The surface this antibody Fv covers on Ribonuclease P protein component 4, from Euryarchaeota, is a stretch of beta sheet and the loops beside it, with exposed arginines, nonpolar side chains and accessible backbone. All structures and binding outcomes here come from computation rather than measurement.

Target sequence: MVDIVKRRDWEKKEKKKIAIERIDTLFTLAERVARYSPDLAKRYVELALEIQKKAKVKIPRKWKRRYCKRCHTFLIPGVNARVRLRTKRMPHVVITCLECGYIMRYPYLREVKQKRKKAT

Starting Fv: VH: QVQLVQSGAEVKKPGASVKVSCKAFGYTFTDHSMHWVRQAPGQGLEWVGWINPDDGITRYAQKFQGRVTMTRDTSISTAYMELSRLRSDDTAVYYCARNAPEYDLYLPSWGQGTMVTVSS VL: DIQMTQSPSSVSASVGDRVTIACQASQYIRLYLNWYQQRPGKAPQLLIYAASNLHSGVPSRFSGSGSGTDFTLTINSLQPEDFATYYCQQTYLFPFTFGGGTKLEIK

Here is the predicted structure of the unmutated complex.
Amino acid sequence: MVDIVKRRDWEKKEKKKIAIERIDTLFTLAERVARYSPDLAKRYVELALEIQKKAKVKIPRKWKRRYCKRCHTFLIPGVNARVRLRTKRMPHVVITCLECGYIMRYPYLREVKQKRKKAT
Amino acid sequence: QVQLVQSGAEVKKPGASVKVSCKAFGYTFTDHSMHWVRQAPGQGLEWVGWINPDDGITRYAQKFQGRVTMTRDTSISTAYMELSRLRSDDTAVYYCARNAPEYDLYLPSWGQGTMVTVSS
Amino acid sequence: DIQMTQSPSSVSASVGDRVTIACQASQYIRLYLNWYQQRPGKAPQLLIYAASNLHSGVPSRFSGSGSGTDFTLTINSLQPEDFATYYCQQTYLFPFTFGGGTKLEIK
Repeated sequence: MVDIVKRRDWEKKEKKKIAIERIDTLFTLAERVARYSPDLAKRYVELALEIQKKAKVKIPRKWKRRYCKRCHTFLIPGVNARVRLRTKRMPHVVITCLECGYIMRYPYLREVKQKRKKAT
Repeated sequence: QVQLVQSGAEVKKPGASVKVSCKAFGYTFTDHSMHWVRQAPGQGLEWVGWINPDDGITRYAQKFQGRVTMTRDTSISTAYMELSRLRSDDTAVYYCARNAPEYDLYLPSWGQGTMVTVSS
Repeated sequence: DIQMTQSPSSVSASVGDRVTIACQASQYIRLYLNWYQQRPGKAPQLLIYAASNLHSGVPSRFSGSGSGTDFTLTINSLQPEDFATYYCQQTYLFPFTFGGGTKLEIK
């Protein structure tokens, strides 16, 4: 009985690890093609989000701000996204998707408090 | 209460320009995108473009690209739409409409409309 | 540009009737479709956003459904104030195109 329970937990963790690896691969592919084939990049983002839903995992932090939550465009700052820092009253990052106009806000302090910020 | 008050009706000749204003009340002007939509007499709604009042970024429908300019004055919470090289088929009611809270993309608040008549 | 096709262009109905209006997108728009009501001489008013979400203050006799490319607006038990023109709008990608409208008239 105990071995059966440990095997199910191990299998569940392994499935989630595989799902995160697949998501990372799909976002890496999206980043690689985004400038040349935006529609293909969007399809990779959407596939990653389907895996995320089925496996009930979180999108890796390095990709969290790299797609539009509304239209799923892979975001390239200065090309199809505008990034601004707003420091008045509450520090946060504002990302505007220039394909659909959706505006995403990310608290700066909460995102930095656990890890050093290097990507942005 | 959210209220959008537009400038009055205008009569213009072909080749002229018109600038319609939209003064915003009851919300923080820079927190919500502004859309412009027109309706020719007896016709349907036609999206003209949008502006983010916080940074002034705009997007226009292709048929107006090169003839429309959307601006704003944040000190008086007012958005503007200027349409140049007017033609008779630009005769329409021009509406401003405020984007939804949280930068979702729908239009819960509309101005009263500004009739622009272009006649020789 | 994403083309939005509404059908029918007009419909005649009586108070108390159930009416269904269709809107079709020329490409996949997920659920990003809004419905507006416009009474003669007035600005449009939001009814439904994101295919099925009823805007605050809109009577529950209005409902929306659909995703992808095919969407419907349903009005249960028509009231006299519902005789107006109805527009769908996609807000998936710029430019945010409207349907051609459906005029709902008293039979």

Numbering runs sequentially along each chain, without an antibody scheme. Residues marked heavy or light belong to the binder. At the start, CDR-H2 faces target R82, R84, R86 and L98, CDR-H3 reaches target R70, I103 and R105, and the light chain covers the loops around target C71 and E99. Each trial edits the best design so far, called the baseline.

If we introduce heavy Y103Q, the prediction is much tighter binding. The CDR-H3 tyrosine lies against target I103 and R105 and hydrogen bonds to R105. Glutamine rests on target Y102 instead, and heavy I57 picks up target L98. Perhaps the slimmer, more flexible side chain lets the loop settle better along the strand, though the contacts alone don't explain so large a gain. Heavy Q103 goes into the baseline.

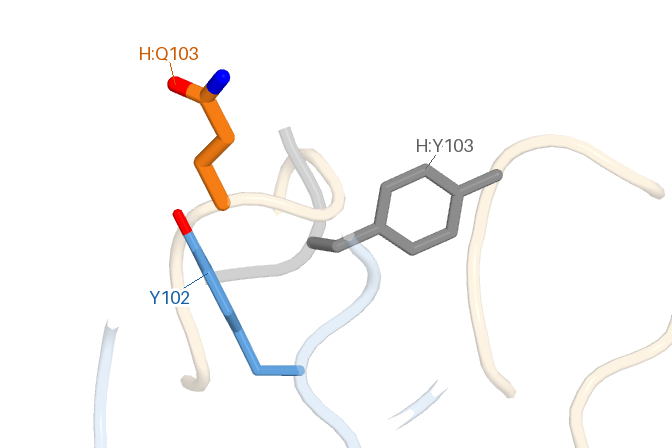
Heavy Y103Q beside target Y102, with the old binder laid onto the new pose, the old side chain gray, the new one orange and the target blue. Here and below, any dashes link polar atoms that lie close in one sampled model; the text goes by what most predictions agree on, which may be fewer bonds.

Light R30L/T91L/F96Q is worth a look, because it is predicted to impair binding severely. In the baseline, light R30 hydrogen bonds to target H72 and the R70 backbone, light T91 bonds to target R70, and light F96 touches target C100. The variant has no reliable bound structure. Leucine side chains cannot hydrogen bond, and glutamine is a poor substitute for an aromatic ring, but the blame can't be divided among these edits.

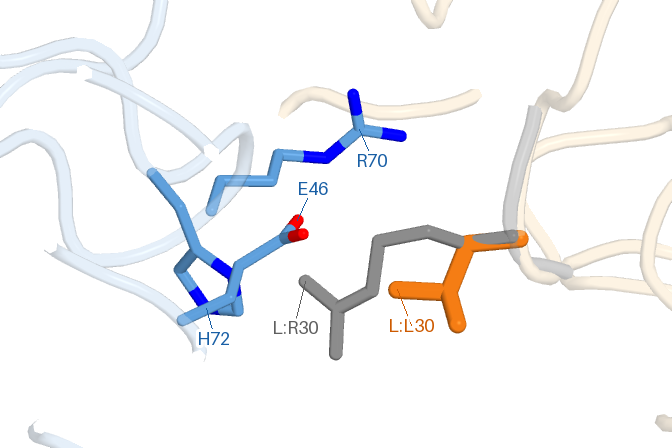
Light R30L laid onto the earlier pose, near target E46, R70 and H72.

For modelled binding to the target, light F94S is very harmful. This CDR-L3 phenylalanine spreads across target L98, E99, C100 and G101, while its backbone hydrogen bonds to that of E99. With serine, the Fv can't be placed with confidence. Serine could make the same backbone bond, so the missing ring is the likely problem.

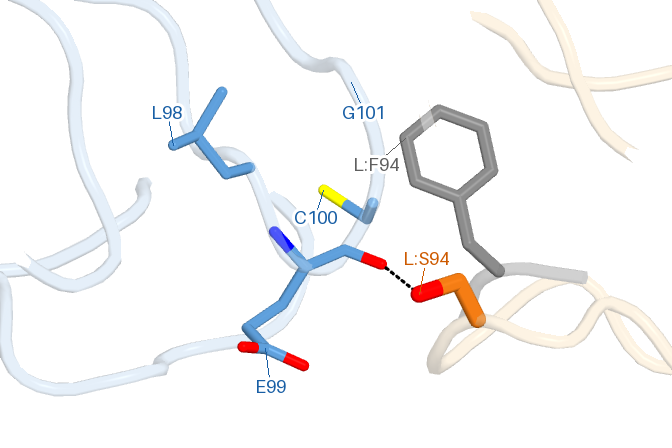
Light F94S at the target loop of L98, E99, C100 and G101.

The next trial modifies the binder through heavy L105D, and its predicted affinity falls. The CDR-H3 leucine sits against target R70, whereas aspartate only grazes target R70, C100 and G101. An acid near an arginine sounds attractive, but no salt bridge appears. It probably pays for shedding water while giving up the leucine's nonpolar contact.

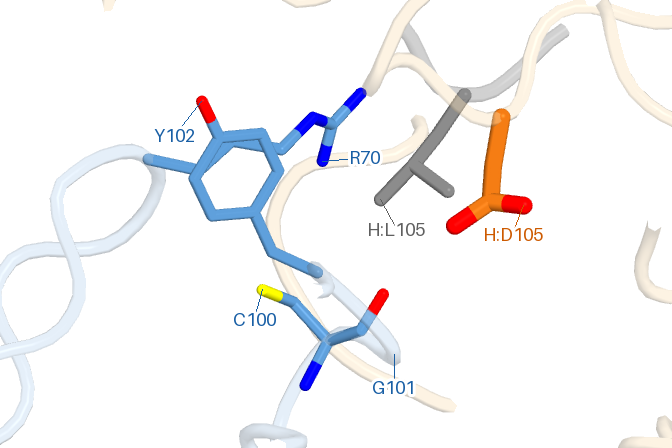
Heavy L105D with target R70, C100, G101 and Y102.

Computed binding strength for the light Y92W variant is far lower than for the baseline. The CDR-L3 tyrosine leans on target C71. Tryptophan keeps that contact, adds target R70 and bonds to it through its own backbone, while light Y32 loses its hydrogen bond to the target R70 backbone. The larger ring may disturb its neighbours, but this exchange doesn't account for the size of the drop.

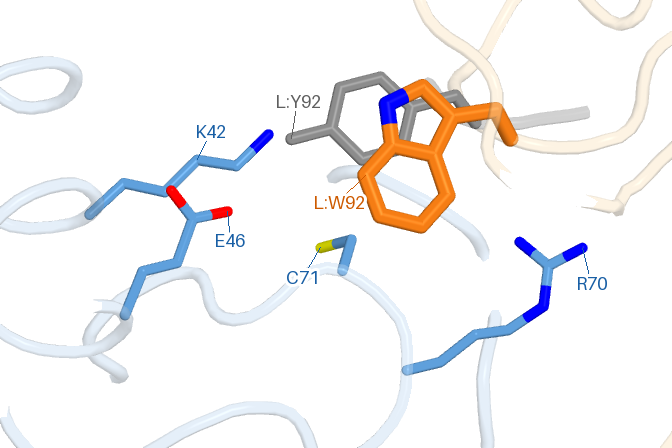
Light Y92W among target K42, E46, R70 and C71.

Heavy D54I/D55F/R59L in CDR-H2: predicted to be a much poorer binder than the baseline. Heavy D54 forms salt bridges with target R84 and R86, heavy D55 does so with target R82 and R84, and heavy R59 holds target L98. With all of them hydrophobic, no dependable pose emerges. Leaving an arginine cluster without its acidic partners should be costly, although this trial can't separate that from the change at heavy 59.

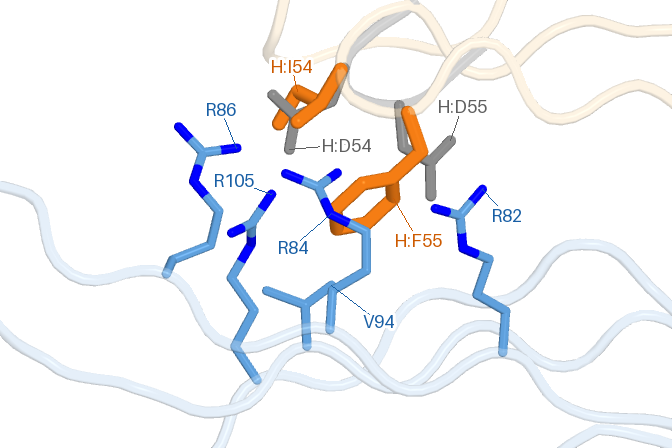
Heavy D54I/D55F laid onto the earlier pose, facing target R82, R84, R86, V94 and R105.

If we introduce heavy R59L alone, we see far looser predicted binding. Arginine both lies against target L98 and hydrogen bonds to its backbone, and the leucine variant has no convincing docked position. Leucine offers nonpolar surface, so what is missing is probably the reach and the hydrogen bond donor. Since this edit is damaging by itself, the previous trial says little about the aspartates.

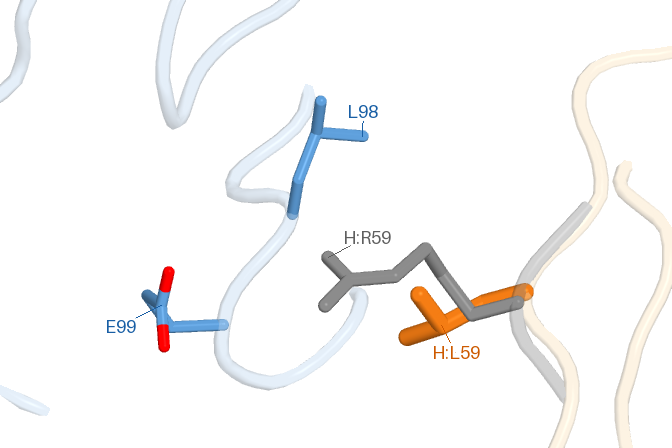
Heavy R59L laid onto the earlier pose, next to target L98 and E99.

Heavy L105S with light Y92R/F94Y deserves a look, because it sharply weakens modelled binding. These edits replace the side chains that meet target R70, target C71 and the target loop from L98 to G101, respectively. Each replacement is more polar, which may spoil close packing. The complex is too uncertain to read new contacts from, and no single cause can be assigned.

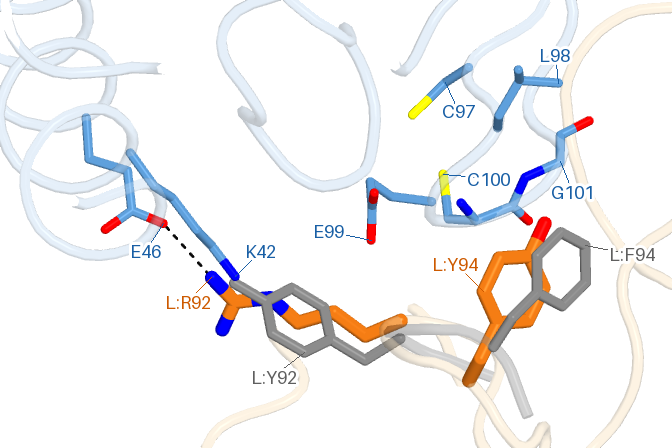
Light Y92R/F94Y with target K42, E46 and C97 through G101.

For predicted binding, light F94D is also very damaging. The ring covering target L98 through G101 gives way to a short acid, and no trustworthy pose remains. Repulsion from target E99 could contribute, but neutral serine fares badly too, so lost packing is the simpler reading.

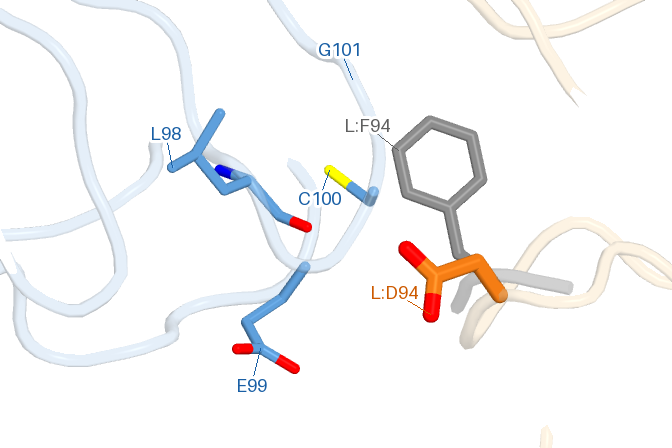
Light F94D laid onto the earlier pose, against target L98, E99, C100 and G101.

Modify the binder through light F94Y alone, and its expected affinity falls steeply. Tyrosine retains the ring that meets target L98 through G101, yet the bound arrangement again becomes uncertain. The added hydroxyl may lack room or a bonding partner. Together with serine and aspartate, this suggests a site that needs both phenylalanine's shape and its nonpolar character.

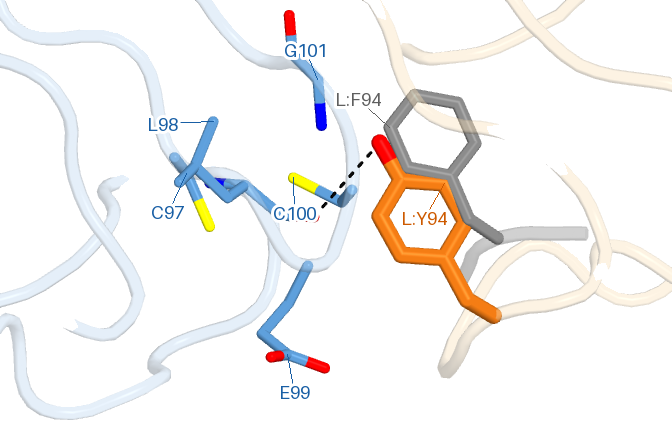
Light F94Y beside target C97, L98, E99, C100 and G101.

Predicted binding strength for the heavy L105F variant is higher than for the baseline. Leucine contacts target R70, while phenylalanine extends to target G101 and Y102 as well, and heavy I57 gains target T96. Set against the aspartate result, this suggests that the spot prefers a nonpolar side chain. Heavy F105 joins heavy Q103 in the baseline.

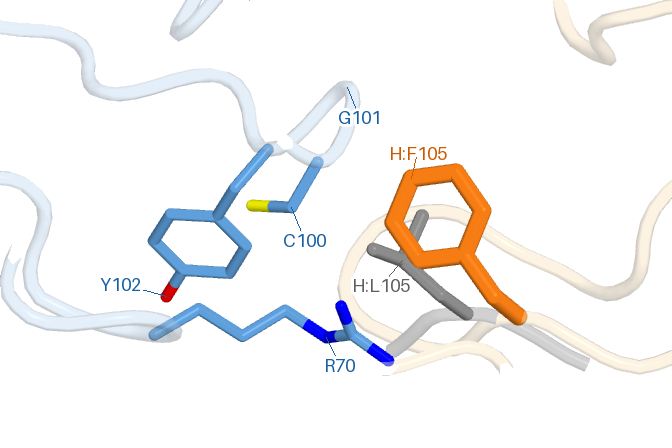
Heavy L105F with target R70, C100, G101 and Y102.

Light Y92G/L93R/F96Y in CDR-L3: expected to bind far more poorly than the baseline. In this baseline, light Y92 rests on target C71 and hydrogen bonds with both R70 and C71, while glycine hardly reaches them. Light R93 trades leucine's contact with target C71 and E99 for a salt bridge to target D39. Light Y96 stays on target C100 and adds a bond to its backbone, and heavy W50 loses target G101. The new polar contacts apparently can't repay the lost packing, though no edit is isolated.

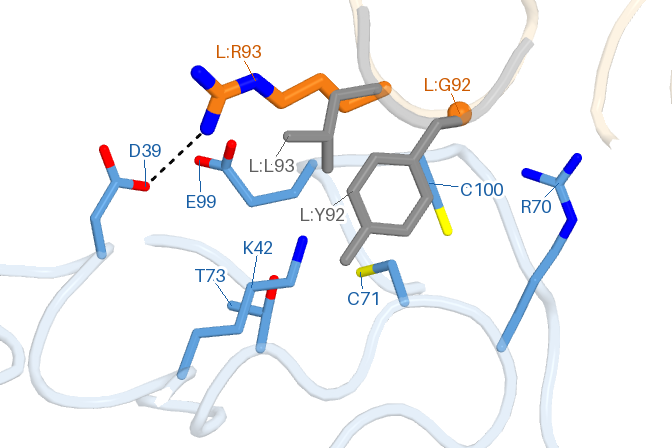
Light Y92G/L93R among target D39, R70, C71, E99 and C100.

If we introduce heavy P101S/F105L with light T91D, the computed result is tighter binding. Light D91 keeps the backbone hydrogen bond to target R70 and replaces threonine's side-chain bond with a salt bridge. The restored heavy L105 now touches target R70, C100, G101 and Y102, while heavy 101 has no steady target contact before or after. Heavy W50 gains target T96 and L98, heavy D55 gains a salt bridge to target R82, and heavy I57 loses target T96.

Pairing a charge with target R70 is an appealing explanation, but removing the proline could also let CDR-H3 settle differently. The credit belongs to the set, and all three edits are carried forward.

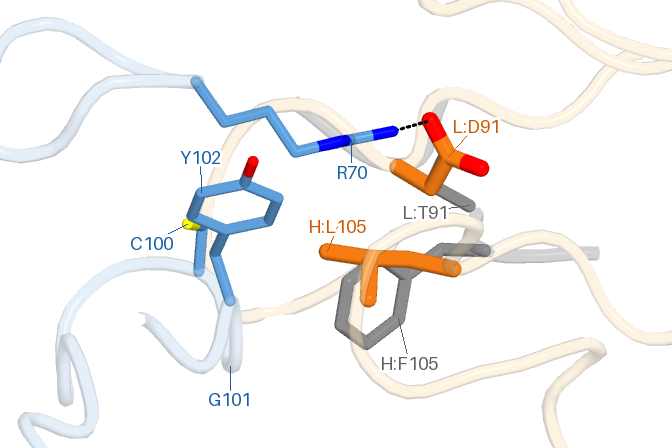
Heavy F105L and light T91D around target R70, C100, G101 and Y102.

Heavy Q103R with light D91E/L93T is worth examining, because it lowers predicted affinity. Heavy R103 stays against target Y102 but lacks the hydrogen bond that glutamine now makes to the target I103 backbone. Light E91 retains the salt bridge to target R70, light T93 still meets target C71 and E99, and light Y92 gains a bond to target E46. The lost hydrogen bond or threonine's smaller nonpolar surface may matter, but these similar contacts leave the cause unclear.

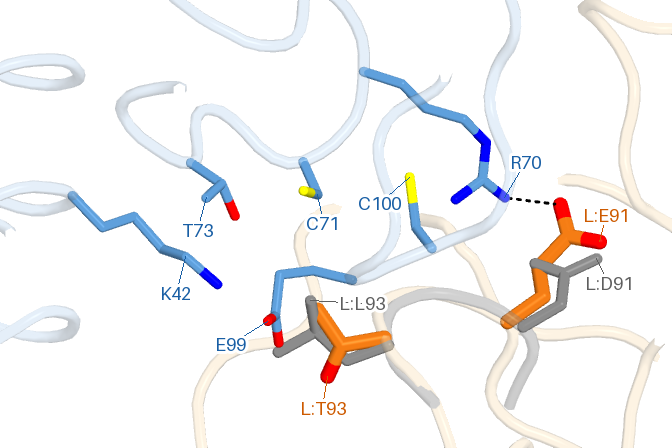
Light D91E/L93T near target R70, C71, T73, E99 and C100.

For computed binding, heavy L105P makes little difference. Proline keeps leucine's contact with target R70 and gives up C100, G101 and Y102, while light F96 picks up target C100. In this background, being nonpolar may count for more at heavy 105 than covering a wide area. The baseline keeps its leucine.

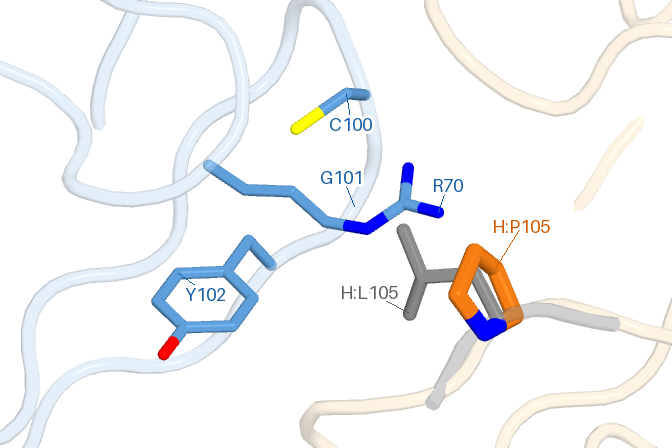
Heavy L105P beside target R70, C100, G101 and Y102.

The best design overall carries heavy P101S/Y103Q and light T91D. It is predicted to bind far better than the start, with a confidently modelled interface.

Final Fv: VH: QVQLVQSGAEVKKPGASVKVSCKAFGYTFTDHSMHWVRQAPGQGLEWVGWINPDDGITRYAQKFQGRVTMTRDTSISTAYMELSRLRSDDTAVYYCARNASEQDLYLPSWGQGTMVTVSS VL: DIQMTQSPSSVSASVGDRVTIACQASQYIRLYLNWYQQRPGKAPQLLIYAASNLHSGVPSRFSGSGSGTDFTLTINSLQPEDFATYYCQQDYLFPFTFGGGTKLEIK

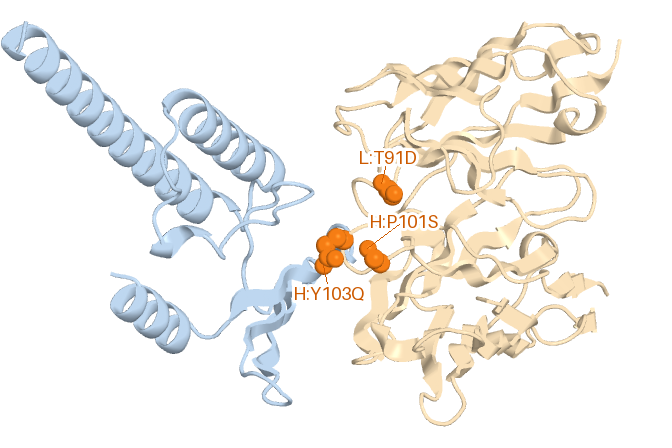
The whole final complex, with the target pale blue, the binder pale orange and the side chains that differ from the start as orange spheres.

What the predictions favor on this target is close packing over its loops, with well-placed polar partners around it. The clearest preferences are phenylalanine at light 94 over target L98 through G101, arginine at heavy 59 for the target L98 backbone, and tyrosine at light 92 on target C71. Glutamine suits heavy 103 much better than tyrosine. Around target R70, they favor a nonpolar residue at heavy 105 and aspartate at light 91, the latter supported only in combination with serine at heavy 101.

The best model also has heavy D54 and D55 facing target R82, R84 and R86, heavy E102 pairing with target R105 and the I103 backbone, and light R30 bonding to target H72. Heavy W50 and light L93 supply further nonpolar contact. These are sensible to keep, though none is tested alone.

The predictions argue against shrinking light 94 or adding a hydroxyl to it, and against tryptophan at light 92, leucine at heavy 59 or aspartate at heavy 105. They also warn against giving up existing packing just to gain a salt bridge or hydrogen bond.